Target, a ubiquitin-like domain-containing protein from Paramecium: MIIYGAFDKKFSNNRINMKPFQVDISPNSTIEELKILITLQFTNLSLEEFDILNSQGIRQREISSVQGLYQERQDVIQIFVANSSNLNAACCNLI
Starting binder, an antibody Fv with a heavy chain (HC) and a light chain (LC): VH: EVQLVESGGGLVQPGGSLRLSCAASGYIDKNDVMNWVRQAPGKGLEWMGWIGIGNGNTIYADSVKGRFTFSLDTSKSTAYLQMNSLRAEDTAVYYCARGHILRGIEYWGQGTLVTVSS VL: DIQMTQSPSSLSASVGDRVTITCKASQNVRYYLAWYQQKPGKAPKALIYSASSLQSGVPYRFSGSGSGTDFTLTISSLQPEDFATYYCQQYRTTRYTFGQGTKVEIK

A model of the two together, with the target as the first chain:
């Protein structure tokens, strides 16, 4: 499945060129695996620096399937890369 | 099916340069990385970094950053390791090693010996 | 960087013995852990990826277990061709790291 990515408007990291990108990934892959493939394209970006948002701006949990990014009303699968908030305690407790 | 063959090793003086080649055959996945790994005589494996097969992006270990450069020639299915400002502690067998970024290294070359000595 | 520490550094064993090698990561690497076998004068050979998945052609006497920070390679019945050095390696981060190796010698 092809996923289209962009950096969230508020994202900042002066060590990378924050251009739009694509990732080809298995539908059975996890969000963490998607993040690892993103670090292959942006090697100055570490896993703990960013979160994945769906097309509606909702943060995706690392253990979730990338199939959950699909939404029937959309022609493309879009994600956004956002600065990690060092995730609030509720997020970490839900794992 | 996938085979990796290193070449270009030999004897070189301190301060010298050498270029290693890693010729690949078989299927290539764009999400593979080609690692360079070295092993000093009687020592363990030391990761030196990788180059992304599909995009040419690189990560270097701190021990070699600034002195060594990875590159690809996709028309020849060959990865290169350019080594500059060589030191005695760079004496090792040098391996190229390839695998998908999500599954780790699957294929290793046979290695090529680099000896840095006066 | 994530440091990988193997135990023991070496061991002596007899053919038929059950051999266990451990690998500890300084940080959580989840399942992004591989094991390699290296015989003297030879290149390393991939044995296990994703902590517990056998590479193609690897005998079933090899098994891997663990997740997070603590990992184990087990050889259920040691064979003459298994006397080698074994390395663990994490690939969760873009900066890969190897363990220092465990040498398995004939008693």
């Amino acid at each position: 499945m092809i996923i289209y990515g962009a950096f969230d408007k508020k994202f900042s990291n002066n060590r990378i060129n924050m251009k739009p990108f694509q990732v080809d990934i298995s539908p059975n892959s996890t969000i963490e695996e998607l993040k690892i493939l993103i670090t292959l394209q942006f090697t100055n970006l570490s896993l703990e620096e960013f979160d994945i948002l769906n097309s509606q701006g909702i943060r995706q949990r690392e253990i979730s399937s990338v199939q959950g990014l699909y939404q029937e009303r959309q022609d493309v699968i879009q994600i956004f890369v956002a600065n990690s908030s060092n995730l609030n305690a509720a997020c970490c407790n839900l794992i | 099916e996938v085979q990796l063959v290193e070449s270009g090793g030999g004897l070189v003086q301190p301060g010298g340069s050498l270029r290693l080649s890693c010729a690949a055959s078989g299927y290539i996945d764009k999400n593979d990385v080609m690692n360079w790994v070295r092993q000093a005589p009687g020592k363990g494996l030391e990761w030196m970094g990788w180059i992304g097969i599909g995009n040419g992006n690189t990560i270097y270990a701190d021990s070699v950053k600034g002195r060594f450069t990875f590159s690809l020639d996709t028309s020849k299915s060959t990865a290169y390791l350019q080594m500059n400002s060589l030191r005695a502690e760079d004496t090792a067998v040098y391996y190229c090693a390839r695998g998908h970024i999500l599954r780790g290294i699957e294929y290793w070359g046979q290695g090529t010996l680099v000896t840095v000595s006066s | 960087d994530i440091q990988m520490t193997q135990s023991p550094s070496s061991l002596s064993a007899s053919v038929g013995d059950r051999v266990t090698i451990t690998c500890k990561a300084s940080q959580n690497v989840r399942y992004y852990l591989a094991w390699y076998q290296q015989k003297p004068g030879k290149a390393p050979k991939a044995l296990i990826y994703s902590a517990s998945s056998l590479q193609s052609g690897v005998p079933y006497r090899f098994s891997g277990s663990g997740s997070g920070t603590d990992f184990t390679l087990t050889i259920s019945s040691l064979q003459p061709e298994d006397f080698a050095t074994y390395y663990c390696q994490q690939y969760r981060t873009t900066r890969y790291t190897f363990g220092q190796g465990t040498k398995v010698e004939i008693k």

Binder residues are numbered straight along each chain, not by an antibody scheme. Every structure and every outcome here is computed from a modelled interface, not measured, so whether any of these designs really binds is unknown.

The site centres on a target helix. Its acidic end presents Glu32 and Glu33, its greasy face presents Ile36, Leu37 and Leu40, and polar Gln41 and Thr43 lie just beyond. Asp24, on a neighbouring strand, adds another negative charge. In the starting model, the heavy chain covers the greasy part: HC Ile101 and Leu102 in CDR-H3 rest on the helix, HC Trp50 and Ile59 in CDR-H2 reach Thr43, and HC Asn55 and Asn57 hydrogen-bond to the target's backbone. HC Asn31 touches Leu37, and HC Lys30 pairs with Asp24. The light chain takes the acidic end, with LC Arg30 and Arg92 in salt bridges to Glu32, LC Tyr31 hydrogen-bonded to Glu33, and LC Tyr32 touching both Glu32 and Ile36.

Each step below tries one or more mutations on the baseline, the best design so far.

Step 1 combines HC Leu102Ala in CDR-H3 with LC Tyr32Asp in CDR-L1 and LC Arg92Phe in CDR-L3. Can the interface take a smaller residue on the helix and a new charge pattern beside Glu32?

Result: the modelled interface deteriorates greatly, and the baseline stays as it is. The old side chains touch target Glu33, Ile36 and Leu37 (HC Leu102), Glu32 and Ile36 (LC Tyr32), and Glu32 (LC Arg92). The variant has no reliable modelled placement, so its own contacts cannot be read. One likely factor is that LC Asp32 brings a negative charge towards the target's negative Glu32, but the three mutations are not separated.

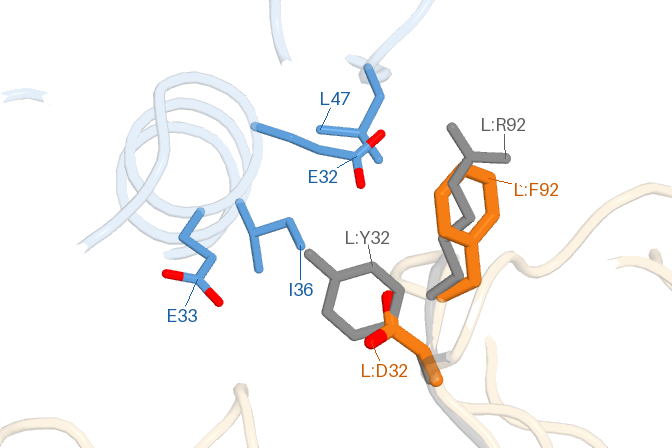
LC Arg92Phe and Tyr32Asp, laid onto the earlier design's pose, with the old side chains gray, the new ones orange and target residues Glu32, Glu33, Ile36 and Leu47 blue. Here and below, any dashes link polar atoms that lie close in one sampled model; the discussion ignores those that don't recur across predictions.

Step 2 pairs HC Asn31Thr in CDR-H1 with LC Thr94Phe in CDR-L3. The first residue sits against target Leu37; the second only grazes Thr39. Is there room for an aromatic ring at LC 94?

Result: a large deterioration of the modelled interface, so neither mutation is kept. HC Asn31 loses its amide and LC 94 gains a bulky, greasy ring, yet the model cannot place the variant dependably. The size of phenylalanine may be part of the problem, though the pair leaves that open.

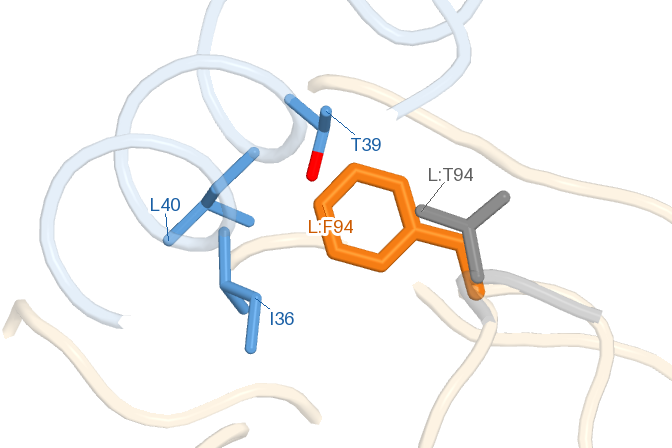
LC Thr94Phe, laid onto the earlier design's pose, near target residues Ile36, Thr39 and Leu40.

Step 3 tests HC Gly52Arg in CDR-H2 together with LC Arg92Leu in CDR-L3. What if a positive charge appears on the heavy chain while one disappears from the light chain?

Result: again the modelled interface becomes far worse, and the baseline is unchanged. HC Gly52 has only a marginal contact with target Leu40, whereas LC Arg92 holds a salt bridge to Glu32. Leucine can form neither a salt bridge nor a side-chain hydrogen bond, which may contribute. No trustworthy pose shows what HC Arg52 does.

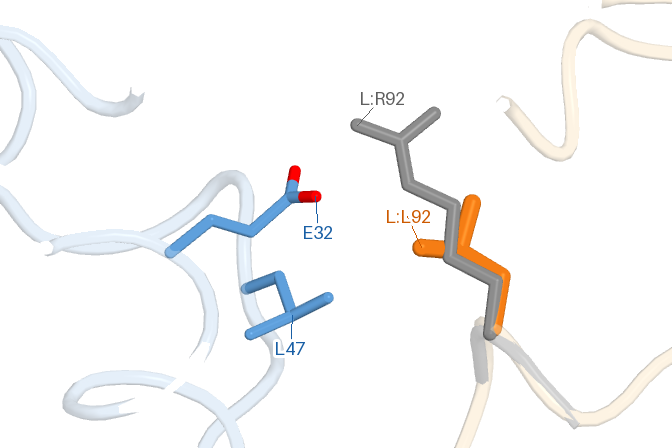
LC Arg92Leu, laid onto the earlier design's pose, beside target residues Glu32 and Leu47.

Step 4 changes two light-chain neighbours: Tyr32Phe in CDR-L1 and Arg92Tyr in CDR-L3. Can a tyrosine stand in for the arginine if the nearby tyrosine gives up its hydroxyl?

Result: the modelled interface improves, and both mutations join the baseline. LC Phe32 drops the hydrogen bond to target Glu32 but rests on Glu33 and Ile36. LC Tyr92 gives up the salt bridge, hydrogen-bonds to Glu32 instead, and adds contact with Leu47. A plausible reading is that tyrosine suits this mixed patch because it is both polar and aromatic; the gain still belongs to the pair.

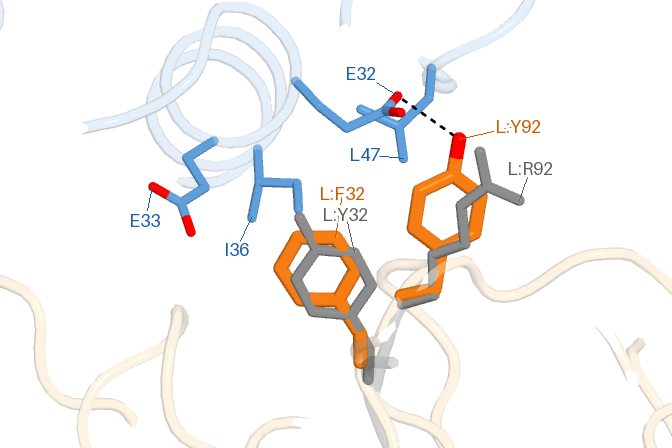
LC Tyr32Phe and Arg92Tyr, with target residues Glu32, Glu33, Ile36 and Leu47.

Step 5 stays in CDR-L1 with LC Arg30Gly and Phe32Leu. How much rests on the charge at 30 and the ring at 32?

Result: the modelled interface is much worse, and the baseline keeps Arg30 and Phe32. LC Gly30 has only a trace of contact with target Glu32 where arginine made a salt bridge. LC Leu32 still touches Ile36 but no longer Glu33, and HC Asn31 loses Leu37. Losing the positive charge opposite Glu32 probably hurts, although the ring is lost at the same time.

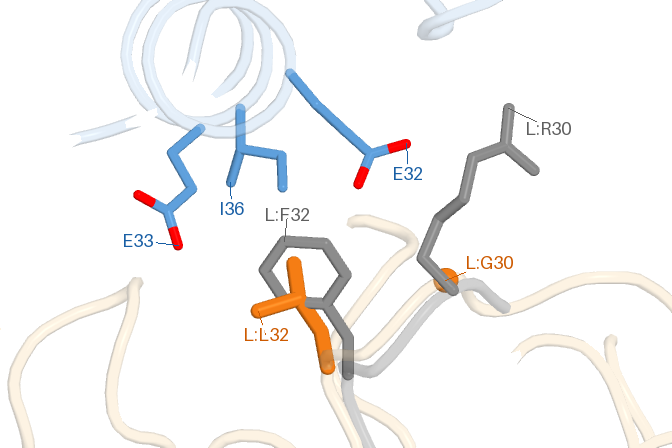
LC Phe32Leu and Arg30Gly, near target residues Glu32, Glu33 and Ile36.

Step 6 moves to the heavy chain, with Lys30Leu in CDR-H1 and Gly52Trp in CDR-H2. In the current baseline, HC Lys30 only brushes target Asp24 and Leu40, and HC Gly52 only brushes Leu40. Do larger greasy groups find a use here?

Result: they do not in the model, which shows a severe deterioration; the baseline stands. With no dependable pose, the contacts do not explain the size of the loss. Tryptophan is far bulkier than glycine, so crowding is a reasonable suspicion.

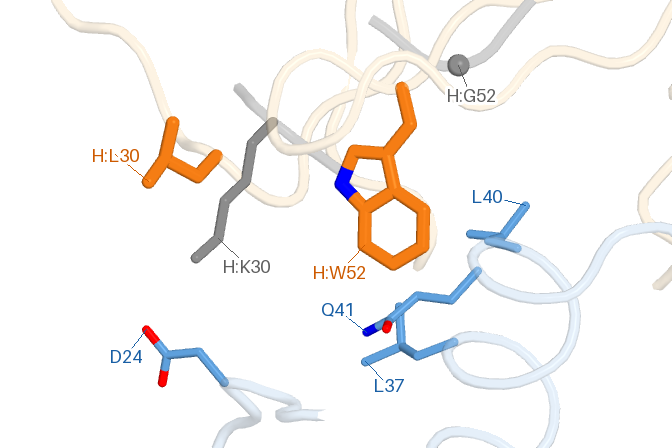
HC Gly52Trp and Lys30Leu, around target residues Asp24, Leu37, Leu40 and Gln41.

Step 7 swaps HC Ile101Gln in CDR-H3 and LC Thr94Ile in CDR-L3. One makes a greasy contact polar; the other makes a polar edge greasy. Which way does the balance go?

Result: the modelled interface deteriorates, though less drastically than in the steps before that failed, and neither mutation is carried forward. HC Gln101 keeps target Ile36 and Leu40, adds Leu37, and hydrogen-bonds to the backbone of Ile36. LC Ile94 gains Thr39 and Thr43. More contacts, yet a poorer prediction: the contact list does not explain this result.

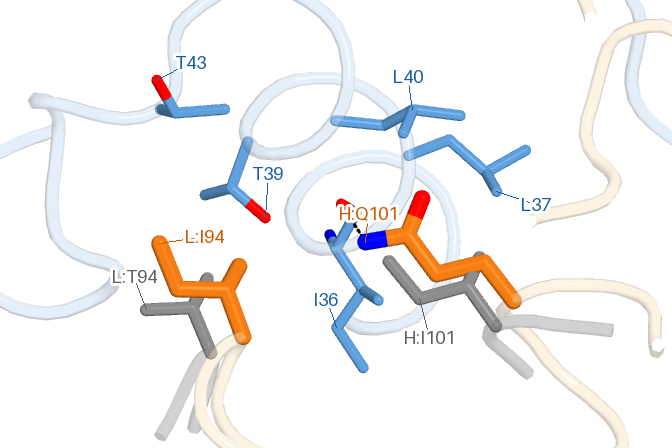
HC Ile101Gln and LC Thr94Ile, with target residues Ile36, Leu37, Thr39, Leu40 and Thr43.

Step 8 brings HC Asn31Leu in CDR-H1 and LC Tyr92Asp in CDR-L3. What does an acid do where LC Tyr92 meets target Glu32 and Leu47?

Result: large damage to the modelled interface, leaving the baseline as before. HC Asn31 touched Leu37, and LC Tyr92 combined a hydrogen bond with broader contact; no new pose is dependable enough to compare. Like charges on LC Asp92 and target Glu32 probably repel, but HC Leu31 may share the blame.

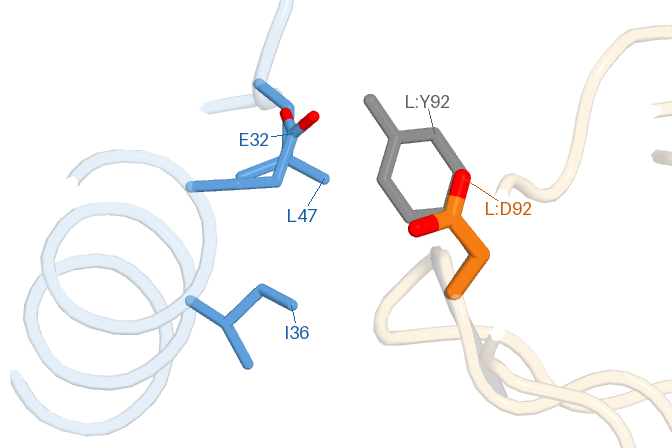
LC Tyr92Asp, laid onto the earlier design's pose, beside target residues Glu32, Ile36 and Leu47.

Step 9 alters HC Asn57Tyr in CDR-H2 and HC Leu102Gln in CDR-H3. Could a large ring replace an asparagine that hydrogen-bonds to the backbone of target Leu40 and Gln41?

Result: the modelled interface deteriorates sharply, and the baseline remains. The binder settles into a different pose. There HC Tyr57 touches Ile36, Thr39, Ser46 and Leu47 and hydrogen-bonds to the backbone of Leu47, while HC Gln102 has no lasting contact in place of leucine's hold on Glu33, Ile36 and Leu37. The bulk of tyrosine may not fit the original arrangement, but either mutation could cause the shift.

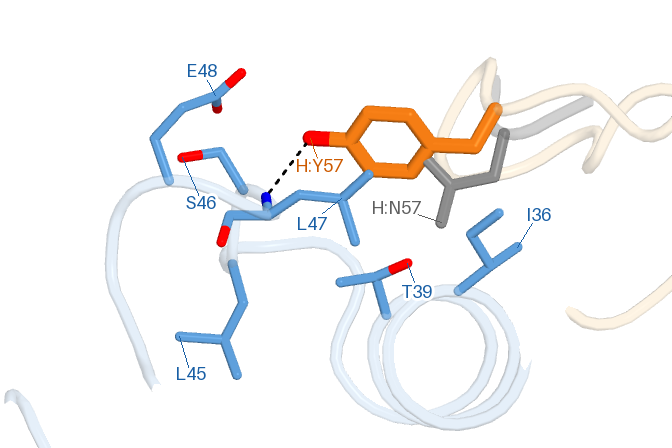
HC Asn57Tyr, with the old binder laid onto the new pose, near target residues Ile36, Thr39, Leu45, Ser46, Leu47 and Glu48.

Step 10 makes three changes: HC Ile101Asn and Leu102Tyr in CDR-H3, and LC Tyr92Lys in CDR-L3. Does a positive charge near target Glu32 make up for a more polar CDR-H3?

Result: no; the modelled interface is far worse and the baseline holds. The two heavy-chain residues had covered Glu33, Ile36, Leu37 and Leu40, and the new ones cannot be placed reliably. Asparagine is smaller and more polar than isoleucine, a likely handicap against greasy Ile36 and Leu40. The separate effects remain unknown.

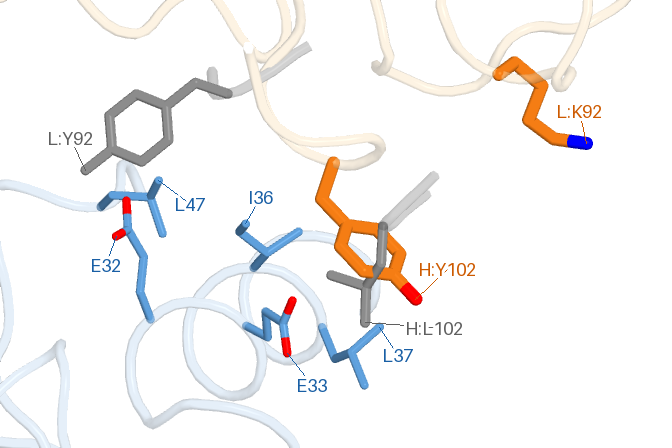
HC Leu102Tyr and LC Tyr92Lys, around target residues Glu32, Glu33, Ile36, Leu37 and Leu47.

Step 11 tries HC Ile101Met in CDR-H3 with LC Phe32Tyr in CDR-L1, which restores the starting residue at LC 32. Can a longer greasy side chain and a returned hydroxyl work together?

Result: together they improve the modelled interface, and both enter the baseline. HC Met101 keeps target Ile36 and Leu40 and adds Leu37. LC Tyr32 regains a hydrogen bond to Glu32 while touching Glu32, Glu33 and Ile36; in exchange, LC Tyr92 lets go of Glu32. Methionine's length and greasy character plausibly suit the helix, but the credit is shared.

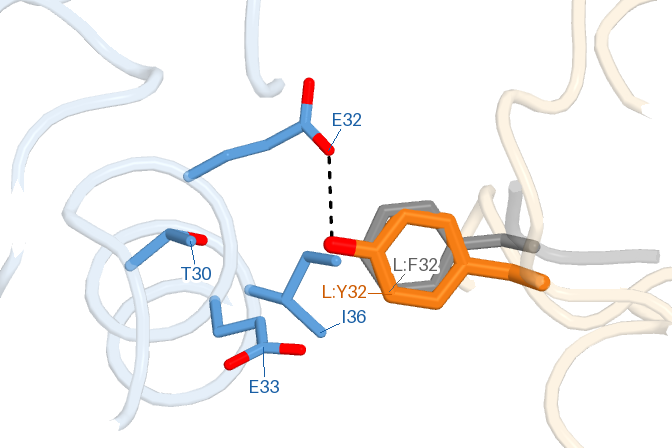
LC Phe32Tyr, with target residues Thr30, Glu32, Glu33 and Ile36.

Step 12 takes HC Trp50Asn in CDR-H2 and HC Leu102Val in CDR-H3. Is the tryptophan's broad surface against target Leu40 and Thr43 needed?

Result: the modelled interface suffers a large deterioration, so the baseline keeps both original residues. Asparagine has no ring and much less greasy surface to offer Leu40, a probable cost. Valine is also smaller than leucine, and no reliable pose separates the two effects.

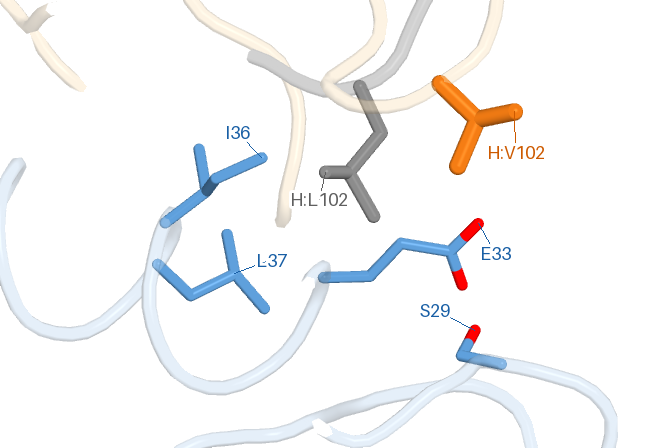
HC Leu102Val, near target residues Ser29, Glu33, Ile36 and Leu37.

Step 13 repeats HC Leu102Val, now beside LC Tyr31Leu in CDR-L1. Does the valine fare differently when HC Trp50 is intact?

Result: not in this pairing; the modelled interface is again far worse, and nothing is adopted. LC Tyr31 hydrogen-bonds to target Glu33, which leucine's side chain cannot do. That loss may matter, but valine remains a second suspect.

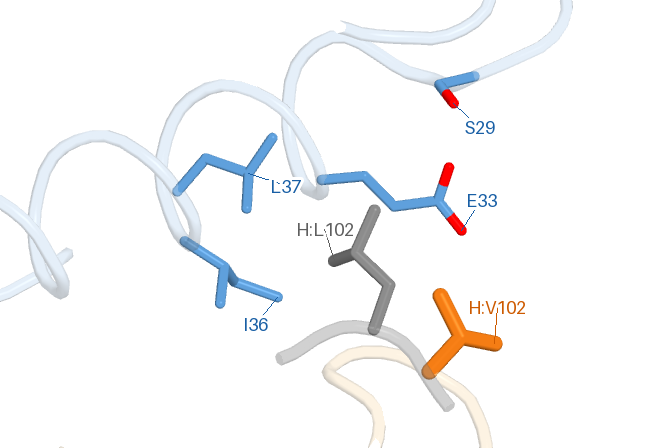
HC Leu102Val in the second pairing, with target residues Ser29, Glu33, Ile36 and Leu37.

Step 14 mutates HC Asp29Ser in CDR-H1 and HC Met101Val in CDR-H3. How short can the side chain at HC 101 become?

Result: the modelled interface drops steeply, and methionine stays in the baseline. HC 29 has no steady target contact before or after. HC Val101 keeps only target Leu40, losing Ile36 and Leu37. Valine's shorter reach is the likelier explanation, though the serine is not formally cleared.

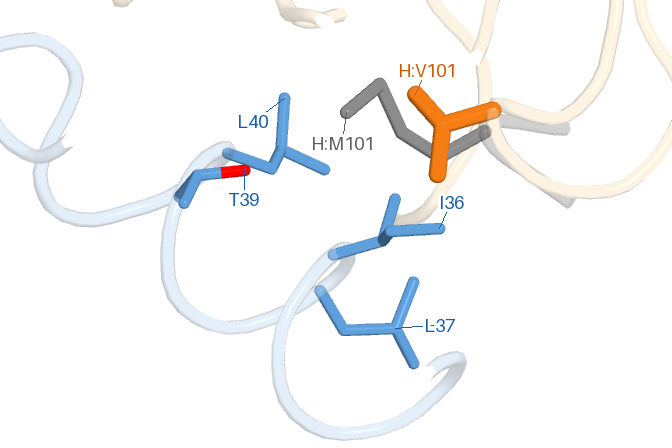
HC Met101Val, beside target residues Ile36, Leu37, Thr39 and Leu40.

Step 15 sets HC Ile59Val in CDR-H2 alongside LC Arg30Gly in CDR-L1. The glycine returns, this time without a change at LC 32. Does it matter here too?

Result: the modelled interface deteriorates, plainly but not drastically, and the baseline is retained. HC Val59 still touches target Thr43. LC Gly30 loses the salt bridge and all steady contact with Glu32, and LC Tyr31 loses its hydrogen bond to Glu33. The missing positive charge is the more likely cause.

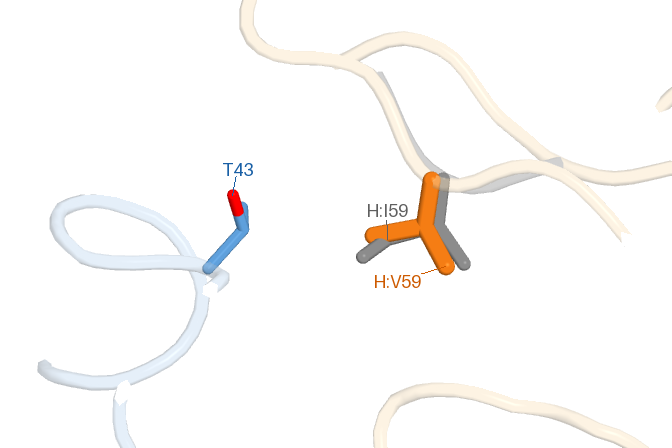
HC Ile59Val, with target residue Thr43.

Step 16 introduces two acids, HC Asn31Asp in CDR-H1 and HC Leu102Glu in CDR-H3. HC Asn31 now hydrogen-bonds to the backbone of target Asp24 and touches Leu37. Will the site accept negative charge?

Result: the prediction is much worse, and the baseline is untouched. Both acids would sit near target acids, Asp24 and Glu33 respectively, so repulsion is a natural inference. The variant lacks a dependable pose to confirm it.

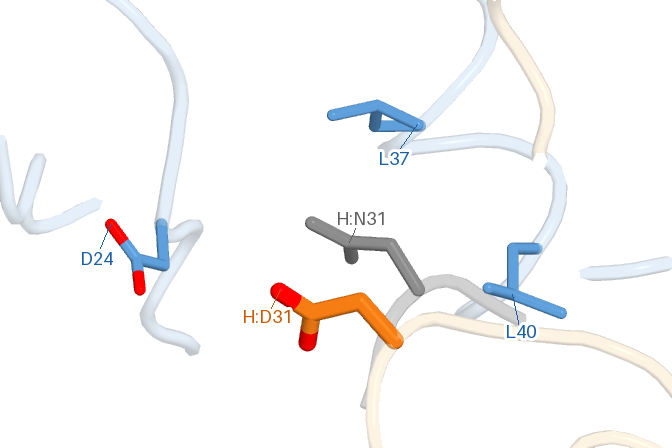
HC Asn31Asp, laid onto the earlier design's pose, near target residues Asp24, Leu37 and Leu40.

Step 17 joins HC Gly54Ser in CDR-H2 with LC Thr94Gln and Tyr96Trp in CDR-L3. Can a longer polar side chain at LC 94 use the target's polar edge?

Result: the modelled interface improves, and all three mutations enter the baseline. LC Gln94 touches target Thr39 and Thr43 and hydrogen-bonds to the backbone of both, where threonine only grazed Thr39. LC Tyr92 also gains Ile36. HC 54 and LC 96 show no steady contact before or after. Glutamine's reach and polarity plausibly help, but the trio is not separated.

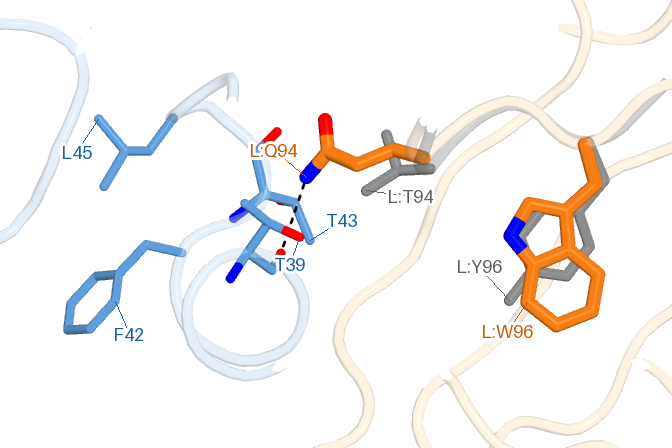
LC Thr94Gln and Tyr96Trp, around target residues Thr39, Phe42, Thr43 and Leu45.

Step 18 tests HC Leu102Phe in CDR-H3 and LC Gln94Trp in CDR-L3. Do larger rings extend the contact?

Result: the modelled interface deteriorates heavily, and the baseline is kept. The old residues cover target Glu33, Ile36 and Leu37 on one side and Thr39 and Thr43 on the other; the new ones have no reliable placement. Tryptophan is bulkier than glutamine and lacks its amide, a possible reason, with phenylalanine's part unresolved.

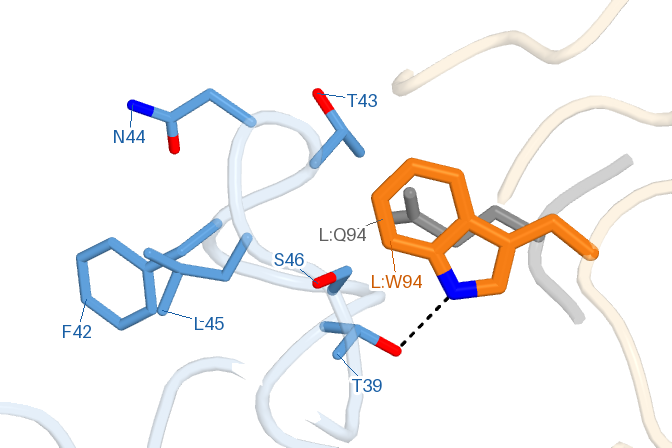
LC Gln94Trp, near target residues Thr39, Phe42, Thr43, Asn44, Leu45 and Ser46.

The overall best is therefore the design from step 17, predicted to be far better than the start. It differs by HC Gly54Ser and Ile101Met, and by LC Arg92Tyr, Thr94Gln and Tyr96Trp.

Final design: VH: EVQLVESGGGLVQPGGSLRLSCAASGYIDKNDVMNWVRQAPGKGLEWMGWIGISNGNTIYADSVKGRFTFSLDTSKSTAYLQMNSLRAEDTAVYYCARGHMLRGIEYWGQGTLVTVSS VL: DIQMTQSPSSLSASVGDRVTITCKASQNVRYYLAWYQQKPGKAPKALIYSASSLQSGVPYRFSGSGSGTDFTLTISSLQPEDFATYYCQQYYTQRWTFGQGTKVEIK

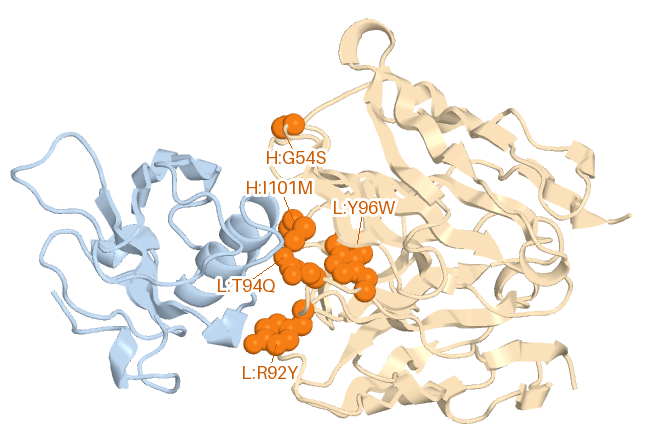
The whole final complex, with the target pale blue, the binder pale orange and the side chains that differ from the start shown as orange spheres.

What the predictions favor on this target is a greasy centre with polar edges. Against Ile36, Leu37 and Leu40, they favor methionine at HC 101, while shorter or more polar residues there come with losses. HC Leu102 looks finely matched: smaller, larger, polar and acidic replacements all accompany large losses, though always with another mutation. HC Trp50 is best kept for Leu40 and Thr43, and HC Asn55 and Asn57 for the target's backbone, although Asn55 is never tested.

At the acidic end, the predictions favor a positive charge at LC 30 and tyrosines at LC 31 and 32. LC 92 does well as tyrosine, so a charge is not essential there. At the Thr39 and Thr43 edge, a long polar glutamine at LC 94 is favored over the greasy or bulky residues tried. HC Asn31 also deserves protection, since every replacement tried there goes with a large loss.

The things to avoid are acids facing Asp24, Glu32 or Glu33, and bulk at HC Gly52. Because every step mixes mutations, these remain leads to test one at a time, not settled rules.